Side-chain preferences of a nanobody modelled against a YlxR family protein

The target was a small bacterial protein of the YlxR family, with the sequence: MAKARRTPVRTCVACRQEAGKGELIRLVRTRDGAVTLDRTGRASGRGAYVHADGACLEVARKKRSIERALRAGMPPELWSEIGA

The starting binder was a 118-residue nanobody: QVQLVESGGGLVQAGGSLRLSCAASGSVSSINYMGWYRQAPGKERELVAAISPRRGKIYYADSVKGRFTISRDNAKNTVYLQMNSLKPEDTAVYYCAAYIIREYRLYWGQGTQVTVSS

This is the structural model for those sequences.
């Protein structure tokens, strides 16, 4: 039975701890300056990563961690999609 | 797919206690976190407490710290919210939610009403 390969690690913008990319939600700023959820992990551009948990999501929302990392506004409806 | 069923809401006097339950079924091993949200009339839904089993992280909103306790029974795939020292300001519909990152999806329960009378 073949073992799964380790995923690359990234740093959560909220807690500043490393995690595998499969444990993190990726937000990306697109070419037109909009922030979107990167469901594939392959969208072009700089990404911001946050743990899929209530503590990290709330910290990121209150501290505007995604907005600072991407230098762009986070659409309110996007917060609703990921539970903040 | 995940289904969430809440129970335990009701009417209680200020200073009293209630325990909410949220039973999860379906693809429960895929859940990254579960939490309790509440929505009072005319207000936005707010996160009250959340638990992340893999990371061992627990979150409480400032307004409920010291009064509410979230816990999980792994064998039953059930999350509880013990609500003590209830205040009229805690009156709201309480919703259980579960997030699965592989699906990029937040699942919601139907909600359970909590009413705290003075």
């Amino acid at each position: 039975m073949a073992k799964a390969r380790r995923t690359p690690v990234r740093t959560c913008v909220a807690c500043r701890q490393e995690a595998g990319k499969g444990e993190l939600i990726r937000l990306v700023r697109t070419r037109d300056g909009a922030v979107t959820l990167d469901r594939t992990g392959r969208a072009s551009g700089r990404g911001a990563y946050v743990h899929a948990d209530g503590a990290c999501l709330e910290v990121a929302r209150k501290k505007r961690s995604i907005e600072r990392a991407l230098r762009a506004g986070m659409p309110p409806e996007l917060w609703s999609e990921i539970g903040a | 797919q995940v289904q969430l069923v809440e129970s335990g809401g009701g009417l209680v006097q200020a200073g009293g206690s209630l325990r909410l339950s949220c039973a999860a079924s379906g693809s429960v091993s895929s859940i990254n976190y579960m939490g309790w949200y509440r929505q009072a009339p005319g207000k936005e839904r707010e996160l009250v407490a959340a638990i992340s089993p893999r990371r061992g992280k627990i979150y409480y909103a400032d307004s409920v710290k010291g009064r509410f306790t979230i816990s999980r029974d792994n064998a039953k795939n059930t999350v509880y919210l013990q609500m003590n020292s209830l205040k009229p300001e805690d009156t709201a519909v309480y919703y259980c939610a579960a997030y699965i990152i592989r699906e990029y999806r937040l699942y919601w329960g139907q909600g359970t009403q909590v009413t705290v009378s003075s």

Residues were numbered sequentially along each chain, not by an antibody scheme. The site on the target combined strand residues (L24 to R26, L37, H51), loop residues (D38, R39, A52, D53) and helical surface around E23, G54 to E58 and I82. All structures and effects on binding described here were computed, not measured in a laboratory. Each mutant was built from and compared with the best design so far, termed the reference.

The first mutant combined Y59R and L106F. In the binder, Y59 of CDR2 lay against target A55 and E58, while L106 of CDR3 grazed target S80, E81 and G83. In the computational screen, the pair was predicted to weaken binding greatly. No reliable complex emerged, so neither the loss of a ring at 59 nor the added bulk at 106 could be singled out.

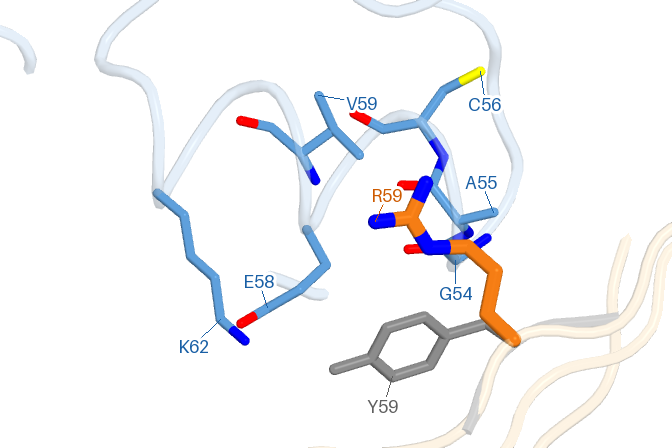
Y59R laid onto the reference pose near target A55, E58 and K62, with the old side chain gray, the new one orange and target residues blue. Dashes in these pictures mark polar contacts in a single prediction; the text goes by what most predictions agree on, which may be fewer bonds.

Y99F removed the hydroxyl from a CDR3 tyrosine that rested on target I25, A52 and I82. The predicted verdict was greatly improved binding, and this mutant became the reference. Phenylalanine kept the same neighbours, and binder Y104 gained a hydrogen bond to the backbone of target R26. Burying a hydroxyl without a partner is costly, so this nonpolar patch probably suited the bare ring better.

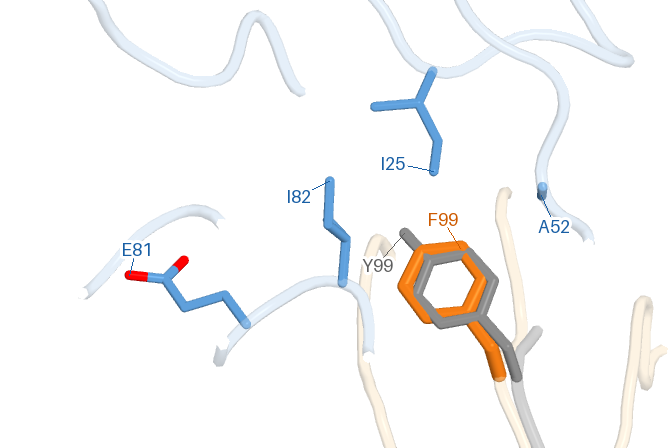
Y99F beside target I25, A52 and I82.

Y59K was paired with Y104L. Binder Y59 touched target G54, A55 and E58, and Y104 of CDR3 spanned target I25, L37, D38 and R39 while bonding to the R26 backbone. The predicted effect was much weaker binding. The mutant could not be placed with confidence. Leucine could offer neither the flat face nor the hydroxyl of tyrosine, though the lysine may have mattered as much.

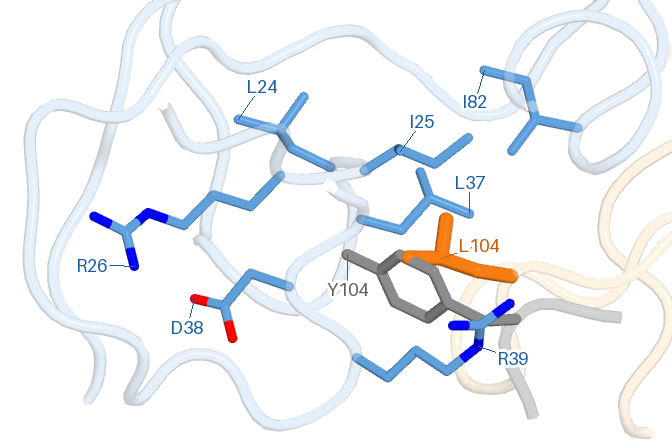
Y104L laid onto the reference pose near target I25, R26, L37 and R39.

K57S and F99L altered a CDR2 lysine that skimmed target D53 and the ring seated on target I25, A52 and I82. The screen predicted a large loss of binding, and gave no dependable pose. Leucine may have filled the patch less well, while serine removed a positive charge near an aspartate.

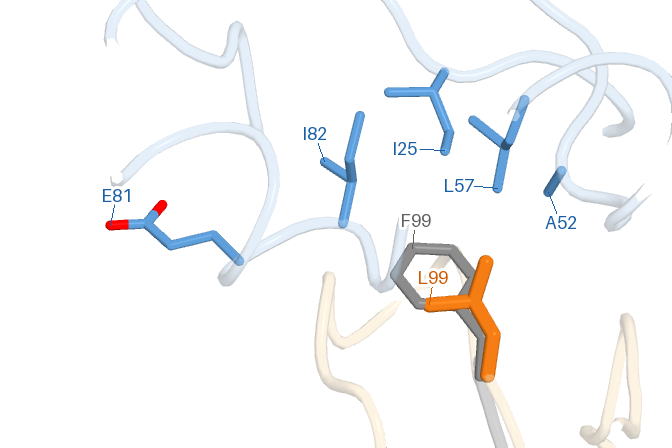
F99L near target I25, A52 and I82.

N32T came with Y104G. Binder N32, in CDR1, lay on target A52, and Y104 reached from target I25 to R39. The computed verdict was sharply reduced binding. T32 hydrogen-bonded to the A52 backbone, but G104 only brushed target L37 and R39, and binder I101 lost touch with target L24 and I25. Removing the tyrosine side chain plausibly loosened this part of CDR3, although that edit was not tested alone.

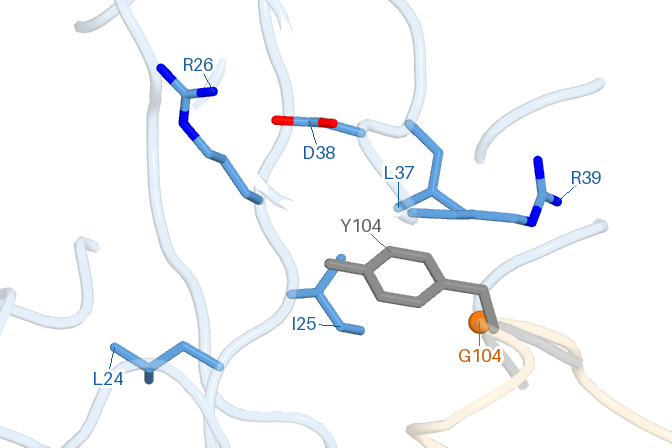
Y104G near target I25, R26, L37 and R39.

N32K and R55K changed the same asparagine on target A52, along with a CDR2 arginine that hydrogen-bonded to target H51 and formed a salt bridge with target D53. Binding was expected to become far weaker. K32 gained a salt bridge to target E23, but K55 held no lasting contact, and binder R54 took over at H51 and D53. Positive charge alone seemed insufficient at 55, perhaps because lysine lacks arginine's flat, multiply bonding tip.

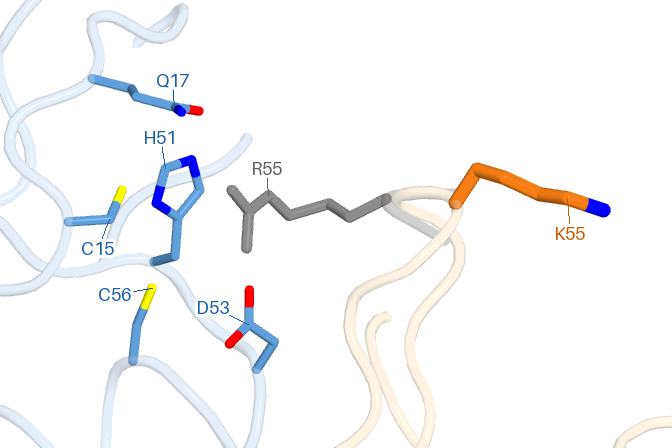
R55K near target H51 and D53.

R55H changed only the arginine engaging target H51 and D53. In the screen, it was predicted to weaken binding severely. No credible binding mode was found. Histidine, being shorter and mostly uncharged, probably could not maintain the salt bridge, and this time the loss could be assigned to position 55.

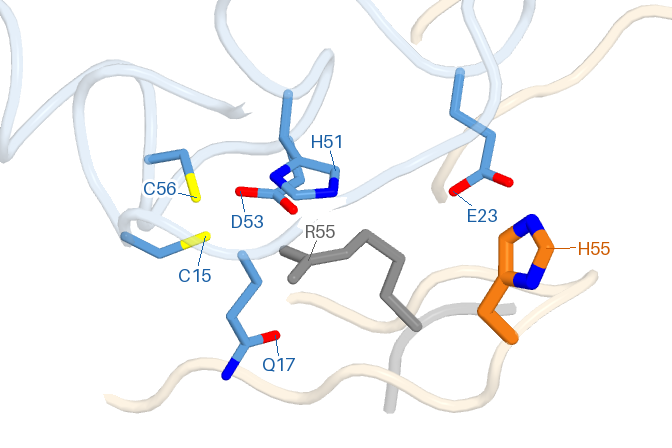
R55H near target H51, D53 and C56.

Y33F was combined with I100V. Binder Y33, in CDR1, lay over target A52, D53 and L57 and hydrogen-bonded to the backbone of target I82, whereas I100 of CDR3 had no persistent contact. The predicted verdict was improved binding, and both edits entered the reference. F33 gave up the hydrogen bond, kept its other neighbours and added target G54; binder L106 settled against target G83. V100 remained off the target. The hydroxyl at 33 appeared dispensable, but the gain could have come from either edit.

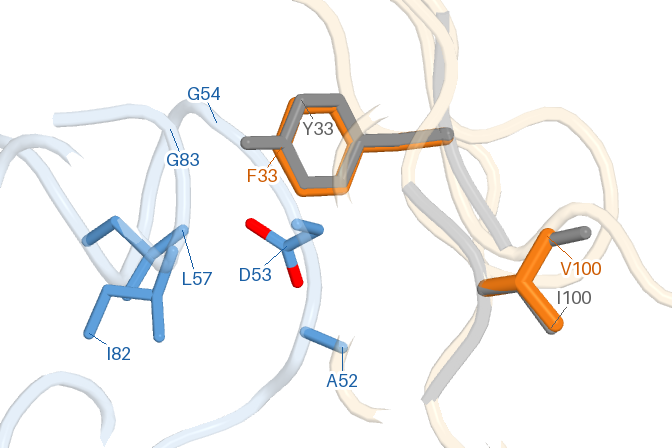
Y33F and I100V, with target A52, D53, G54, L57 and I82.

A50Q and Y59K both fell in CDR2, where A50 just reached target G54, and Y59 covered target G54, A55 and E58 and hydrogen-bonded to target K62. The modelled effect was far weaker binding. In a shifted pose, Q50 hydrogen-bonded to target D53 and K59 formed a salt bridge with it, while binder F33 left target G54 and L57. The new polar links apparently did not repay the lost fit against the helix.

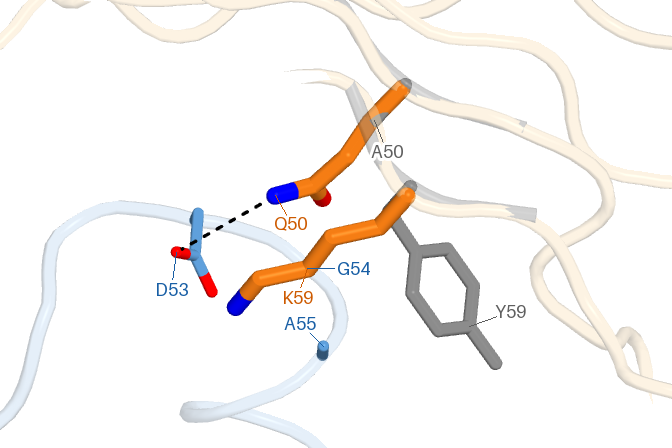
Y59K and A50Q near target D53, G54 and A55, with the old binder laid onto the new pose.

Y104T and L106I replaced the tyrosine bonded to the backbone of target R26 and R39, and the leucine on target G83. The screen predicted much weaker binding. The nanobody adopted a different pose, with T104 against target D38 and I106 against target A34 and T36. Threonine was probably too short to span the tyrosine's surface, though branching at 106 may also have disturbed the loop.

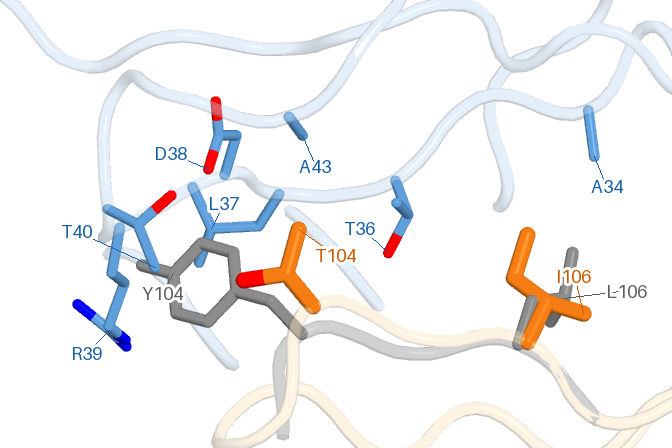
Y104T and L106I near target A34, T36 and D38, with the old binder laid onto the new pose.

F99S, made alone, exchanged the ring on target I25, A52 and I82 for a small polar side chain. The computed verdict was greatly reduced binding. The model settled on no trustworthy complex. Serine presumably left the nonpolar patch uncovered, consistent with a need for hydrophobic bulk there.

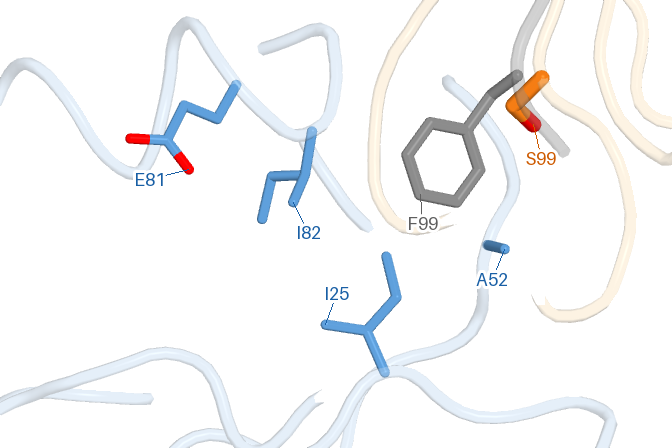
F99S laid onto the reference pose near target I25, A52 and I82.

R55K was paired with I101K. Binder R55 engaged target H51 and D53, and I101 of CDR3 nestled against target E23, L24, I25 and A52. Binding was expected to get much weaker. No pose was well supported. Despite the nearby glutamate, lysine at 101 would have brought charge to a largely nonpolar spot, possibly compounding the loss of the arginine.

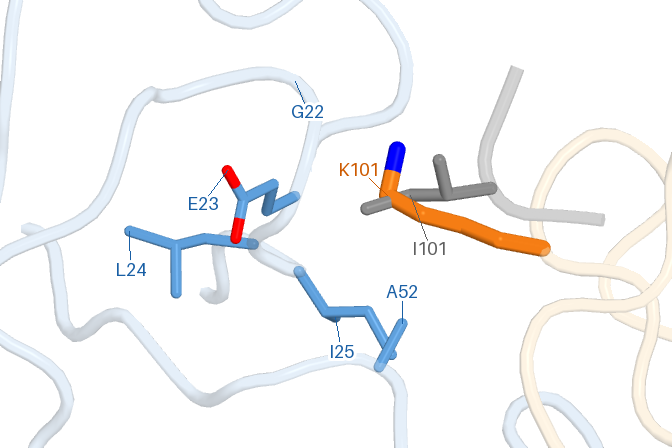
I101K near target E23, L24, I25 and A52.

A50P and F99L changed the alanine at the edge of target G54 and the ring on target I25, A52 and I82. In the screen, they were predicted to weaken binding greatly, leaving the placement uncertain. Proline may have distorted the binder's backbone. F99L had now fared poorly with different partners, which suggested, without proving, that leucine could not stand in for the ring.

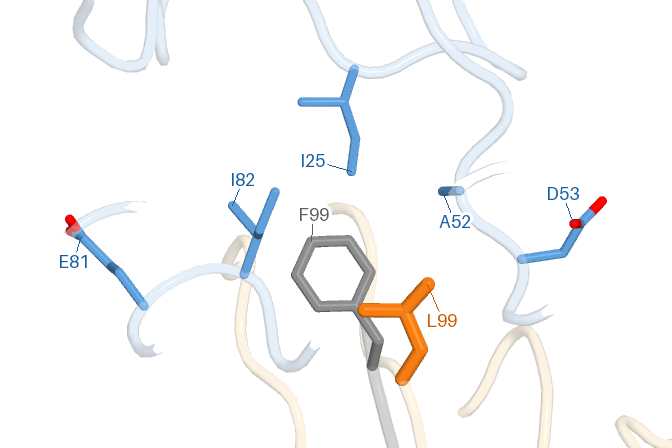
F99L with target I25, A52, D53 and I82.

S52D accompanied F99R. Binder S52, in CDR2, lightly touched target A52, D53 and G54, and F99 covered target I25, A52 and I82. The predicted verdict was heavily reduced binding, with no convincing complex. Either edit could have sufficed, since one put an acid beside target D53 and the other put a charge on the nonpolar patch.

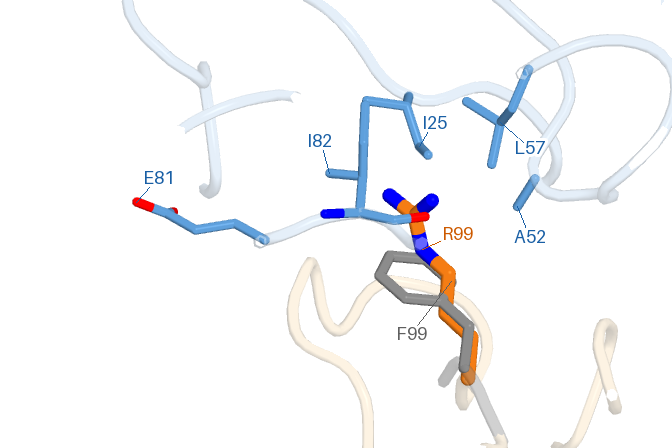
F99R laid onto the reference pose near target I25, A52 and I82.

V28T and M34T replaced hydrophobic CDR1 residues that made no sustained contact with the target. The predicted effect was stronger binding, and both edits were carried into the reference. Neither threonine took up a steady contact, and binder F33 lost target G54, so the contacts did not explain the gain. An indirect effect on loop shape was possible.

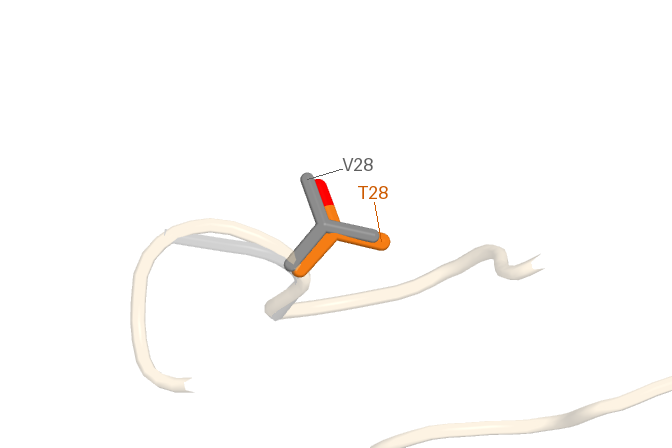
V28T, with no target residue close enough to be drawn.

S52I enlarged the binder serine that skirted target A52, D53 and G54. The screen predicted a severe loss of binding from this single edit, and produced no reliable pose. The branched side chain probably lacked room so near the target, or could not replace the serine's polar character.

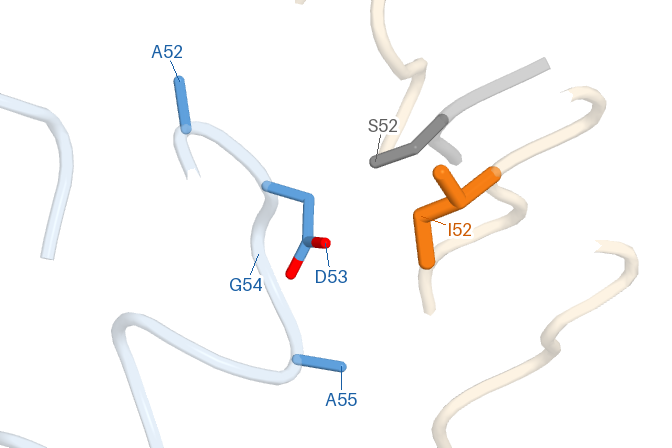
S52I near target A52, D53, G54 and A55.

R55N and Y104Q replaced the arginine at target H51 and D53 and the tyrosine stretching from target I25 to R39. The computed verdict was much reduced binding. The pose shifted, N55 found no stable partner, and binder F33 left target A52, D53 and L57. Q104 hydrogen-bonded to the backbone of target L24, R26 and R39 but no longer covered I25 or L37. Those bonds seemingly could not offset the lost ring and salt bridge.

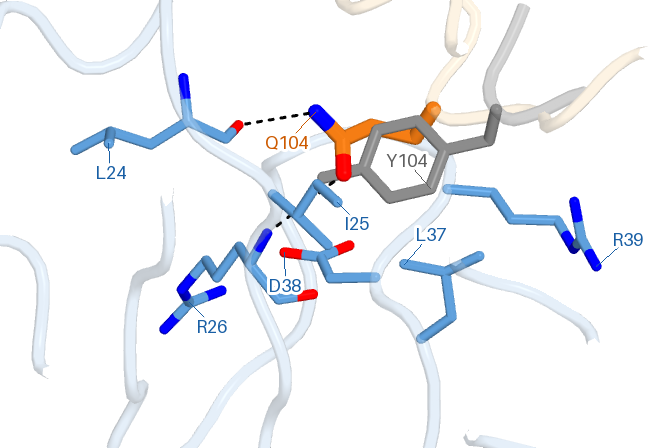
Y104Q near target L24, R26, D38 and R39.

I101L and L106R altered the isoleucine against target E23, L24, I25 and A52 and the leucine on target G83. Binding was expected to get weaker. L101 kept the same neighbours, and R106 stayed on G83 while hydrogen-bonding to the backbone of target S80. However, binder Y37 lost its packing against G83, and Y104 lost target D38. Small disturbances of fit may have outweighed the new bond, but the responsible edit was not isolated.

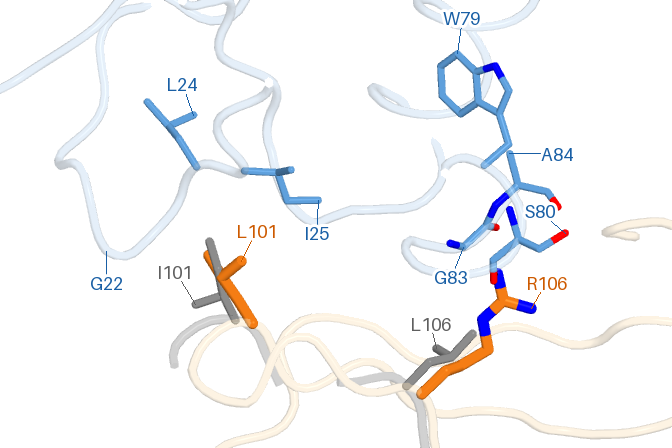
I101L and L106R near target L24, I25, S80 and G83.

The best design overall carried V28T, Y33F, M34T, Y99F and I100V. It had a confidently modelled interface and was predicted to bind far better than the starting nanobody. Its sequence was: QVQLVESGGGLVQAGGSLRLSCAASGSTSSINFTGWYRQAPGKERELVAAISPRRGKIYYADSVKGRFTISRDNAKNTVYLQMNSLKPEDTAVYYCAAFVIREYRLYWGQGTQVTVSS

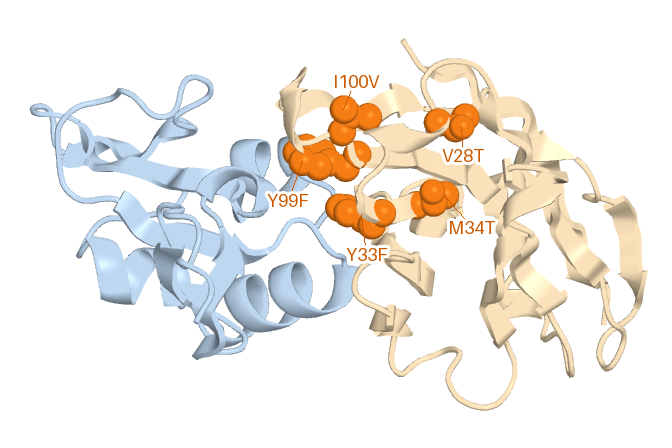
The final complex, with the target pale blue, the binder pale orange and side chains that differ from the start as orange spheres.

For this target, the predictions favored a nonpolar core flanked by specific polar contacts. The clearest preferences in the binder came from single edits: phenylalanine at 99 over target I25, A52 and I82, arginine at 55 against target H51 and D53, and a small serine at 52. Paired edits gave weaker support for tyrosine at 104, covering target I25 and L37 and bonding to the R26 backbone, and for tyrosine at 59 along target G54, A55 and E58. The favored design also placed F33 on target A52, D53 and L57 and I101 on target E23 to I25, with L106 and the unvaried framework Y37 at target G83.

The predictions argued against polar or charged groups at binder position 99, bulk or acid at 52, shorter or merely cationic substitutes for R55, and removal of the rings at 59 and 104. New hydrogen bonds and salt bridges were not favored when they came at the expense of existing close packing.